Substitutions in a minibinder against a bacterial TIGR00725 family protein

The target is a bacterial TIGR00725 family protein: MTVQVAVCGPGECSDEDAAAARRVGELLAARGAVVICGGGGGVMTAVAAGARAAGGLVIGVWPGDSREGASPDLSATIVTGMGEARNAVIVRSADAVISVGGSWGTLSEVALAMRRGGIPVVALGGWRVVGAGGGDVPGVRHVATPEEAVAAALG

The starting binder is: SSAQRINLNRKEGPEEIILTILGAEPIETESEIRRAILVASIVLEKEGKDIDDYLVILTNIPESELQ

Structure prediction before any mutation:
């Protein structure tokens, strides 16, 4: 079966995060993985652009009622009408999850991946959840580069 | 400090738990509160804890304060 990697991130992001997301998409496509994303702007459209530039497939799981507004770089758009509840579909469809950058939306997707368990969850930059002792909560691998993120996700 | 403290579950219990989010921006909307509650619930669940048994305080520290 073809490996499917969910890539999550804010709908508005810095140029640095967009460049990192694009690189993640390129690397995933070069490895033969299908990219799954939310289909929106920012990190989502950047990873889609990178994957498509490398000849890969990108599936968008879109929260709205029609394809209007979805990234132009999706290979296919699944129109759910579920709003943010579609994030559960994204996470359940993945063999690994990579987040790029941070937002409350992105962090909630990371949390859903943690709850699901049994797959790599990798954070490239972004927000960190720490407990009272100051250590990272378990279940998320924090990395610094797109190359590290793809290696951690695909093994 | 511009760090934000928010009582996520609004329940009173015998024990307080503080969850800290490094780099997070301030919570400004009800949808962000819902997402924060989801995150807290899942983190506590992984520790074998039920969010309803604790007074959960979210503390976020913006990136500008991490240096």
């Amino acid at each position: 079966m073809t490996v499917q990697v969910a890539v999550c991130g804010p709908g508005e992001c810095s140029d640095e995060d967009a460049a990192a997301a694009r690189r993640v998409g390129e690397l995933l496509a070069a490895r033969g993985a299908v990219v799954i994303c939310g289909g929106g702007g920012g990190v989502m459209t950047a990873v889609a652009a990178g994957a498509r530039a490398a000849g890969g497939l990108v599936i968008g799981v879109w929260p709205g009622d029609s394809r209007e507004g979805a990234s132009p770089d999706l290979s296919a758009t699944i129109v759910t009408g579920m709003g943010e509840a579609r994030n559960a579909v994204i996470v359940r469809s993945a063999d690994a999850v990579i987040s790029v950058g941070g937002s409350w939306g992105t962090l909630s997707e990371v949390a859903l991946a943690m709850r699901r368990g049994g797959i790599p969850v990798v954070a490239l930059g972004g927000w960190r959840v720490v407990g009272a002792g100051g250590g990272d909560v378990p279940g998320v691998r924090h990395v610094a580069t797109p190359e590290e993120a793809v290696a951690a996700a695909l093994g | 400090s511009s760090a934000q403290r928010i009582n996520l579950n609004r329940k009173e219990g015998p024990e307080e738990i503080i969850l800290t989010i490094l780099g997070a921006e301030p919570i400004e909307t009800e949808s962000e509160i819902r997402r924060a509650i989801l995150v807290a619930s899942i983190v506590l669940e992984k520790e074998g804890k039920d969010i309803d048994d604790y007074l959960v305080i979210l503390t976020n520290i913006p990136e500008s304060e991490l240096q």

Every structure and every effect on binding described here is predicted by computation, not measured.

Round 1 makes the binder substitutions E32L/E45K/K46F. E32 rests against target W104, E45 forms a salt bridge with target R115, and K46 hydrogen-bonds to the backbone of target M114. Does the binder become less sticky toward the target?

Prediction: Yes, far less sticky, so the starting design remains the current lead. No reliable bound structure emerges. Lysine at 45 may repel target R115, but the three effects cannot be separated.

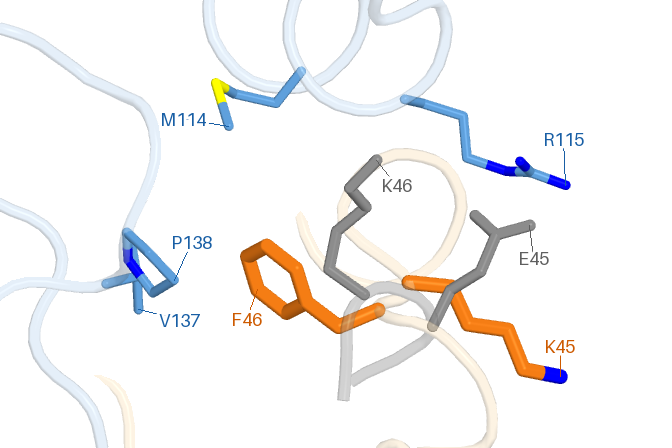
Binder K46F and E45K near target M114, R115, V137 and P138, with old side chains gray, new ones orange and target residues blue. These views use one predicted model apiece and draw its polar contacts as dashes; a bond that most other predictions lack is treated as absent in the text.

Round 2 tries G23F in a binder loop, where the glycine backbone hydrogen-bonds to target W127. After G23F, how well does this binder bind?

Prediction: Probably much less well, and glycine stays. The variant cannot be placed on the target with any certainty. The loop may lack room for a ring, or need a backbone shape that glycine adopts most easily.

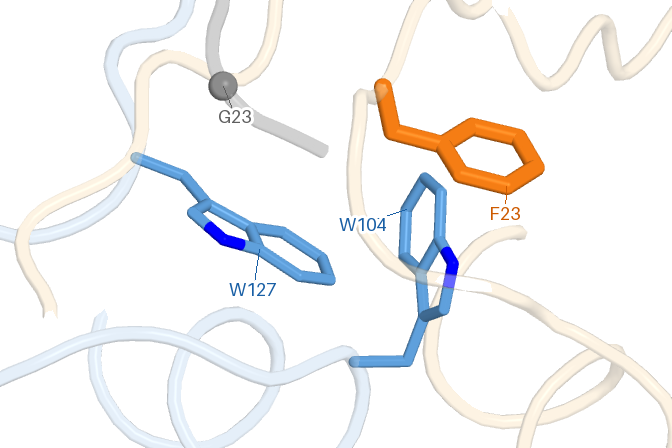
Binder G23F, overlaid on the earlier design's pose, beside target W104 and W127.

Round 3 tries R35H in the binder's first helix. The arginine forms a salt bridge with target E84 and lies against target W104, G105 and S108. How does R35H affect recognition of the target?

Prediction: Recognition improves, and this variant becomes the current lead. Histidine touches the same residues and hydrogen-bonds to target E84 and S108. Binder A24 also meets target W104, and binder S31 hydrogen-bonds to target E84. A shorter polar side chain may fit this partly polar site more snugly.

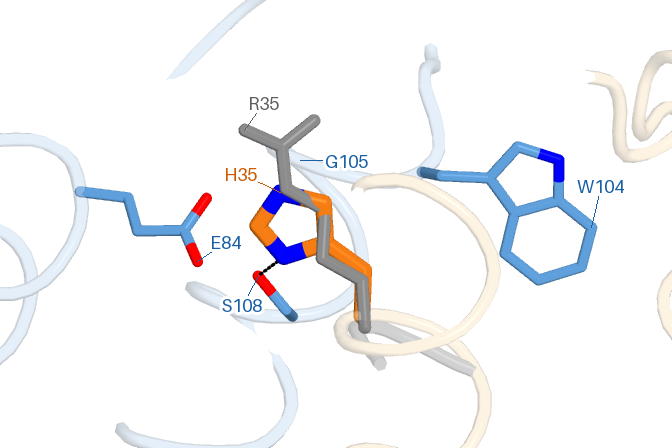
Binder R35H with target E84, W104, G105 and S108.

Round 4 tries K46Q, replacing the helix lysine that hydrogen-bonds to the backbone of target M114. Is this variant a stronger binder than the current lead?

Prediction: No, roughly equivalent, and K46 stays. Glutamine only grazes target M114 and R115, which suggests that the lysine's hydrogen bond adds little.

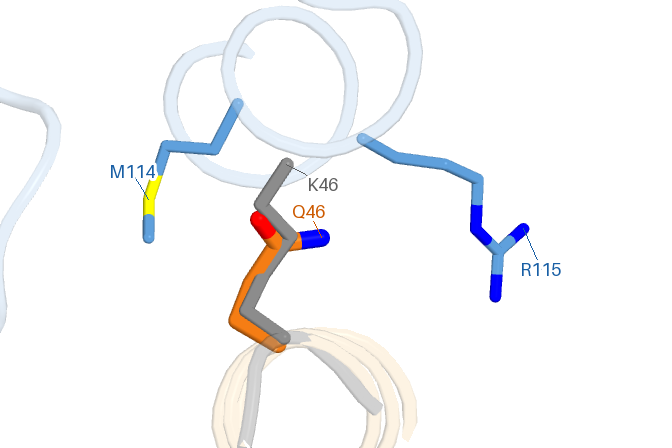
Binder K46Q beside target M114 and R115.

Round 5 tries G23Y/I27F/L38H. In the binder's loop, G23 hydrogen-bonds to target W127 and I27 touches target W104; in its helix, L38 contacts target L112 in the starting design. What does the combination do to affinity?

Prediction: It lowers affinity sharply and is set aside. There is no dependable complex to inspect. A ring at 23 could be enough to explain the loss, as in round 2, though the other substitutions may contribute.

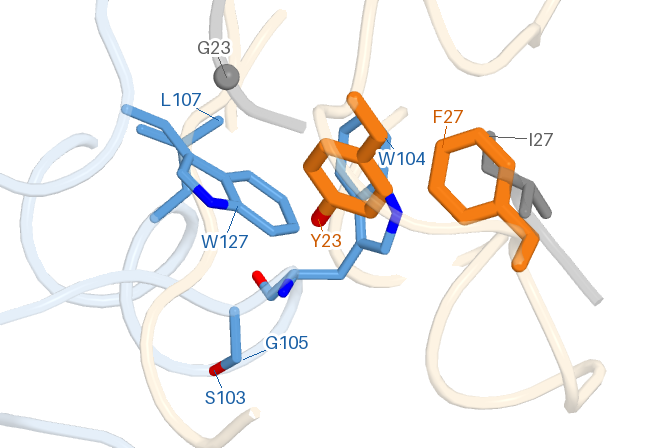
Binder G23Y and I27F, overlaid on the earlier design's pose, near target W104, L107 and W127.

Round 6 tries G23A/R34M/H35I. Binder G23 hydrogen-bonds to target W127, while on the helix R34 pairs with target E84 and H35 hydrogen-bonds to target E84 and S108. In which direction does this push binding?

Prediction: Steeply downward, so the lead is unchanged. The binding arrangement is uncertain. Methionine and isoleucine cannot replace the polar bonds to target E84, and even alanine may disturb the loop, but neither explanation is tested alone.

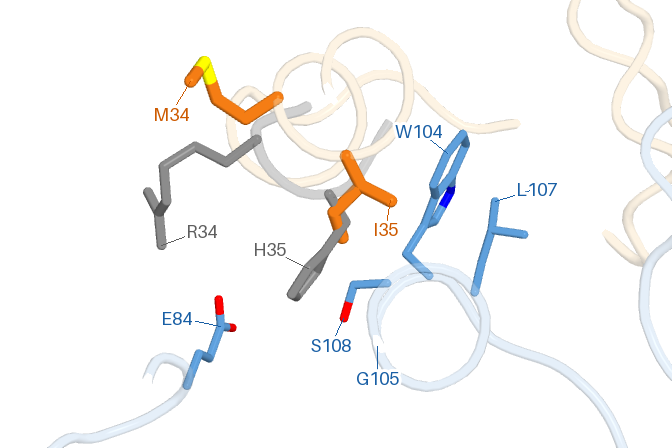
Binder H35I and R34M with target E84, W104, G105, L107 and S108.

Round 7 tries E32R, reversing the charge of a helix residue that leans on target W104. Does the binder become less sticky toward the target?

Prediction: Yes, less sticky, and E32 stays. Arginine still touches target W104, but binder S31 loses its hydrogen bond to target E84. The longer, positive side chain may shift this end of the helix.

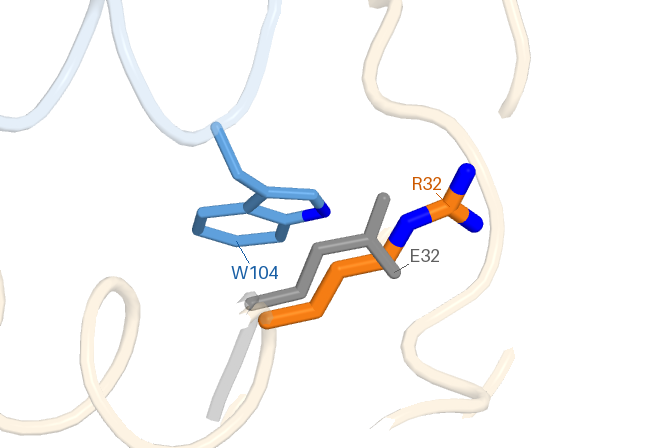
Binder E32R beside target W104.

Round 8 tries I21L in the binder's second strand, where isoleucine nestles among target W104, L107, W127 and V129. After I21L, how well does this binder bind?

Prediction: Probably less well, so I21 is retained. Leucine keeps target W104 and V129 but loses L107 and W127. Binder I17 gains contact with target A132, yet binder A24 parts from target W104, and binder R34 and H35 lose their salt bridge and close packing, respectively, with target E84. The two side chains are equal in size, so this hydrophobic patch seems sensitive to where the chain branches.

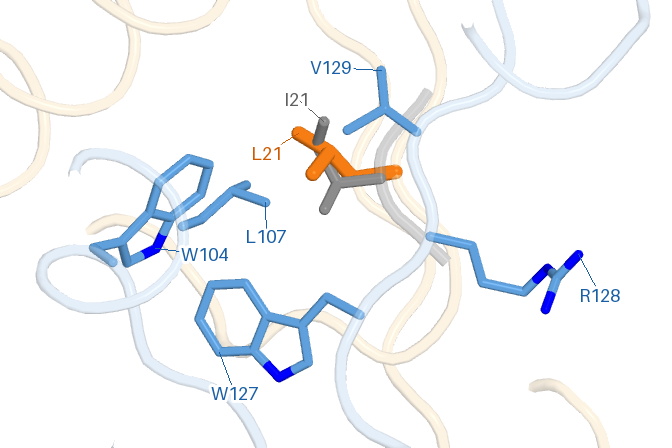
Binder I21L among target W104, L107, W127, R128 and V129.

Round 9 tries L22E on the same strand. The leucine pairs backbone to backbone with target R128 and lies against target R128 and V130. What is the effect on recognition?

Prediction: Recognition looks essentially the same, and L22 stays. Glutamate preserves these contacts, while binder V43 reaches target V129 and binder E47 hydrogen-bonds to the backbone of target A132. The position probably works mainly through its backbone.

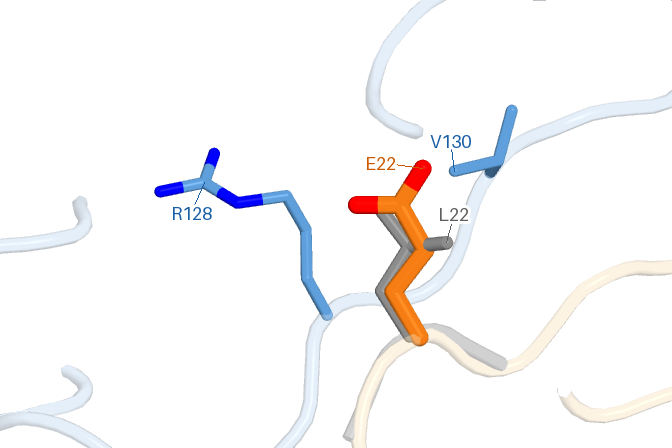
Binder L22E beside target R128 and V130.

Round 10 tries I27V, trimming a carbon from a loop residue that touches target W104. Is this variant a stronger binder than the current lead?

Prediction: Yes, much stronger, and it becomes the lead, carrying R35H along. Valine still touches target W104, which gains binder Q4 as a neighbour and loses binder L58. A smaller side chain may let the binder settle better around the tryptophan, though the contacts hardly explain so large a gain.

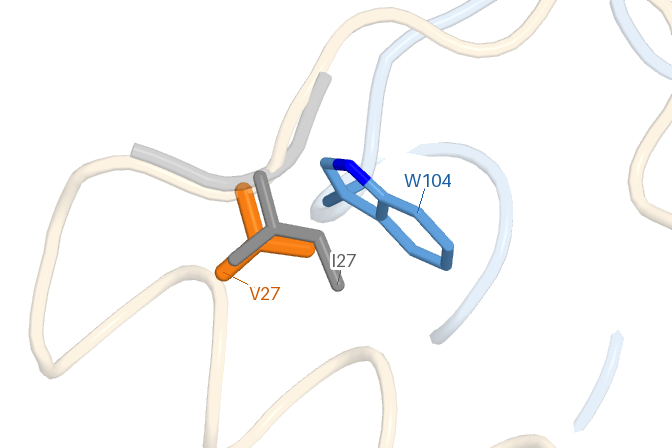
Binder I27V beside target W104.

Round 11 tries E45I, replacing the helix glutamate that forms a salt bridge with target R115. What does E45I do to affinity?

Prediction: It lowers affinity greatly, and E45 stays. Isoleucine touches target R115 but cannot balance its charge. The lost salt bridge is the likely cause, which also fits round 1.

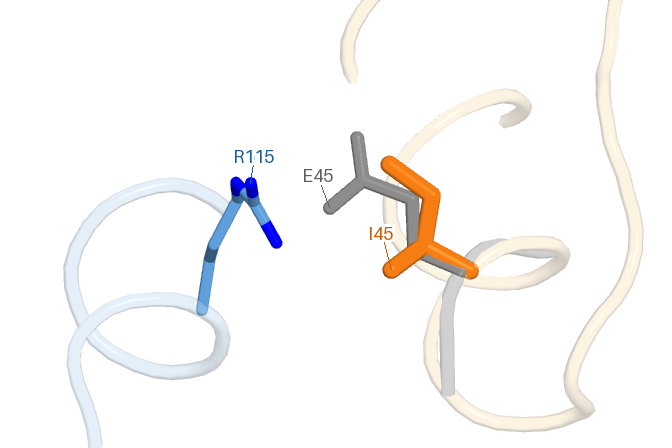
Binder E45I beside target R115.

Round 12 tries Q4V/I18M/H35K. Q4, on the binder's first strand, touches target W104; I18, on its second, only brushes target V130, G131 and A132; and H35, on its helix, hydrogen-bonds to target E84 and S108. In which direction does this push binding?

Prediction: Upward, and all three substitutions enter the lead. Binder V4 stays against target W104, M18 contacts target A132 and pairs with its backbone, and K35 forms a salt bridge with target E84. Binder V43 gains contact with target V137, while T20 loses its packing against target V130, and binder S31 and R34 lose their bonds to target E84. Longer strand pairing and the new salt bridge may outweigh these losses, but no single substitution can be credited.

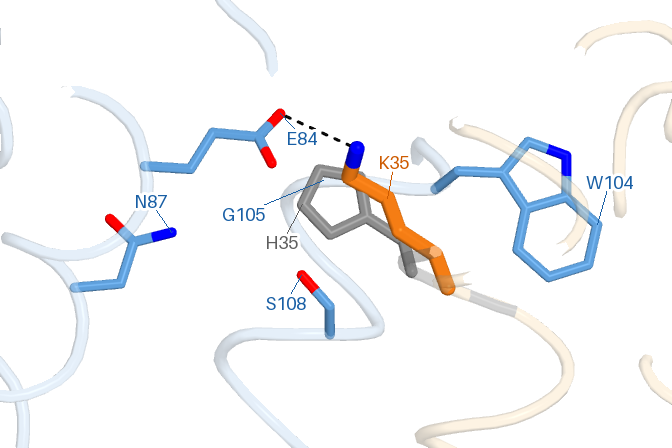
Binder H35K with target E84, N87, W104, G105 and S108.

Round 13 tries E32D, shortening the acidic helix residue that rests on target W104. Does the binder become less sticky?

Prediction: No, about equally sticky, and the lead keeps E32. Aspartate also touches target W104. Taken with round 7, this suggests that charge may matter more here than exact length.

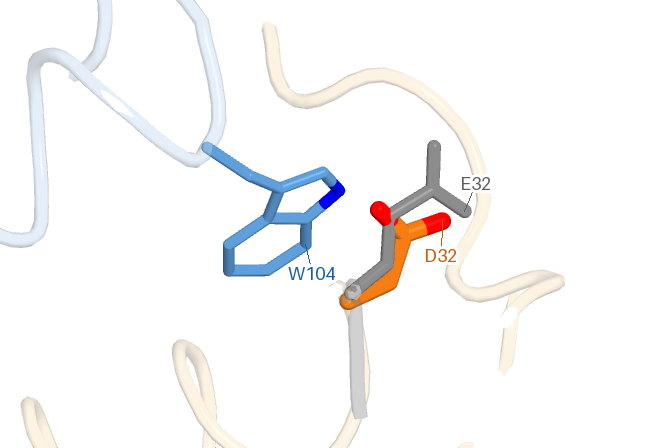
Binder E32D beside target W104.

Round 14 tries T20I at a strand position whose backbone hydrogen-bonds to that of target V130. After T20I, how well does this binder bind?

Prediction: Probably about as well as before, and T20 stays. The backbone bond persists, plausibly because both side chains branch close to the backbone and suit a strand.

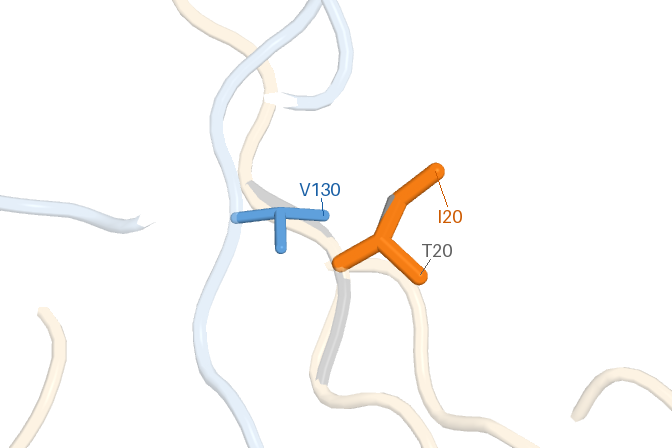
Binder T20I beside target V130.

Round 15 tries I21W/A24Y/K35V. Binder I21 sits among target W104, L107, W127 and V129, loop residue A24 touches both of those tryptophans, and K35 pairs with target E84. How is recognition affected?

Prediction: Recognition suffers badly, and the lead stands. No trustworthy bound arrangement is found. The large rings may crowd the target's tryptophans, and valine cannot form the salt bridge, but each substitution's share is unknown.

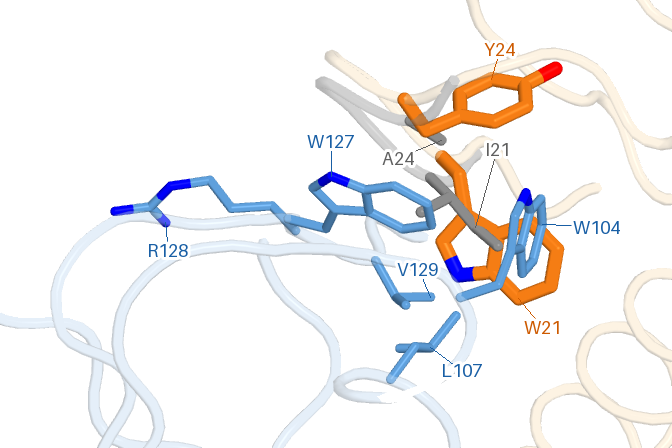
Binder I21W and A24Y with target W104, L107, W127, R128 and V129.

Round 16 tries V4P/L38Y/I42V. In the current lead, strand residue V4 touches target W104, while on the helix L38 meets target S108 and I42 meets target A111, M114 and R115. Is this variant a stronger binder?

Prediction: No, far weaker, and it is not kept. Binder P4 has no lasting target contact, Y38 lies against target A111, L112 and R115, and V42 keeps the isoleucine's partners. Binder L22, V39 and V43 gain contacts with target R128, S108 and V129 respectively, while binder M18 loses its packing against target A132. Proline may disrupt the strand, or tyrosine may displace the helix; the contacts do not settle the cause.

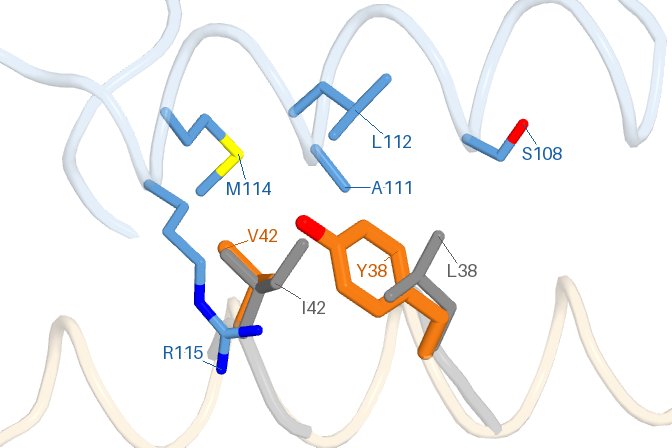
Binder I42V and L38Y with target S108, A111, L112, M114 and R115.

The best design overall is the lead from round 12, which differs from the start by Q4V/I18M/I27V/R35K. It is predicted to bind far better than the start, and its interface is modelled with confidence.

Its sequence is: SSAVRINLNRKEGPEEIMLTILGAEPVETESEIRKAILVASIVLEKEGKDIDDYLVILTNIPESELQ

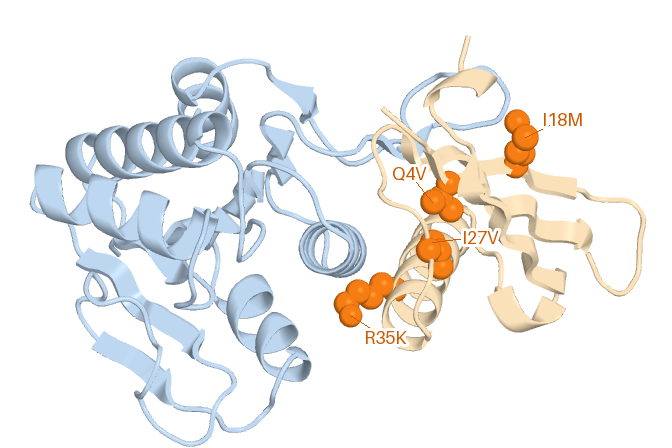
The whole final complex, with the target pale blue, the binder pale orange and the side chains that differ from the start as orange spheres.

The predictions favor a binder that surrounds target W104 and W127 with compact side chains: isoleucine rather than leucine at binder position 21, valine rather than isoleucine at 27, and glycine at 23, with V4 and A24 alongside. Binder positions 18, 20 and 22 pair with the backbone of target A132, V130 and R128, and both 20 and 22 tolerate the replacements tried.

Along the binder's helix, the predictions favor glutamate at 45 for target R115, an acidic residue at 32, and a polar partner for target E84 at 35, either histidine or, in the best design, lysine. Binder L38, V39, I42 and V43 supply hydrophobic contact, while the hydrogen bond from K46 appears dispensable. The clearest things to avoid are a ring at 23, loss of the negative charge at 45 and arginine at 32. Aromatic residues at 21, 24, 27 or 38, hydrophobic residues at 35 and proline at 4 are also suspect, although they appear only in combination with other substitutions.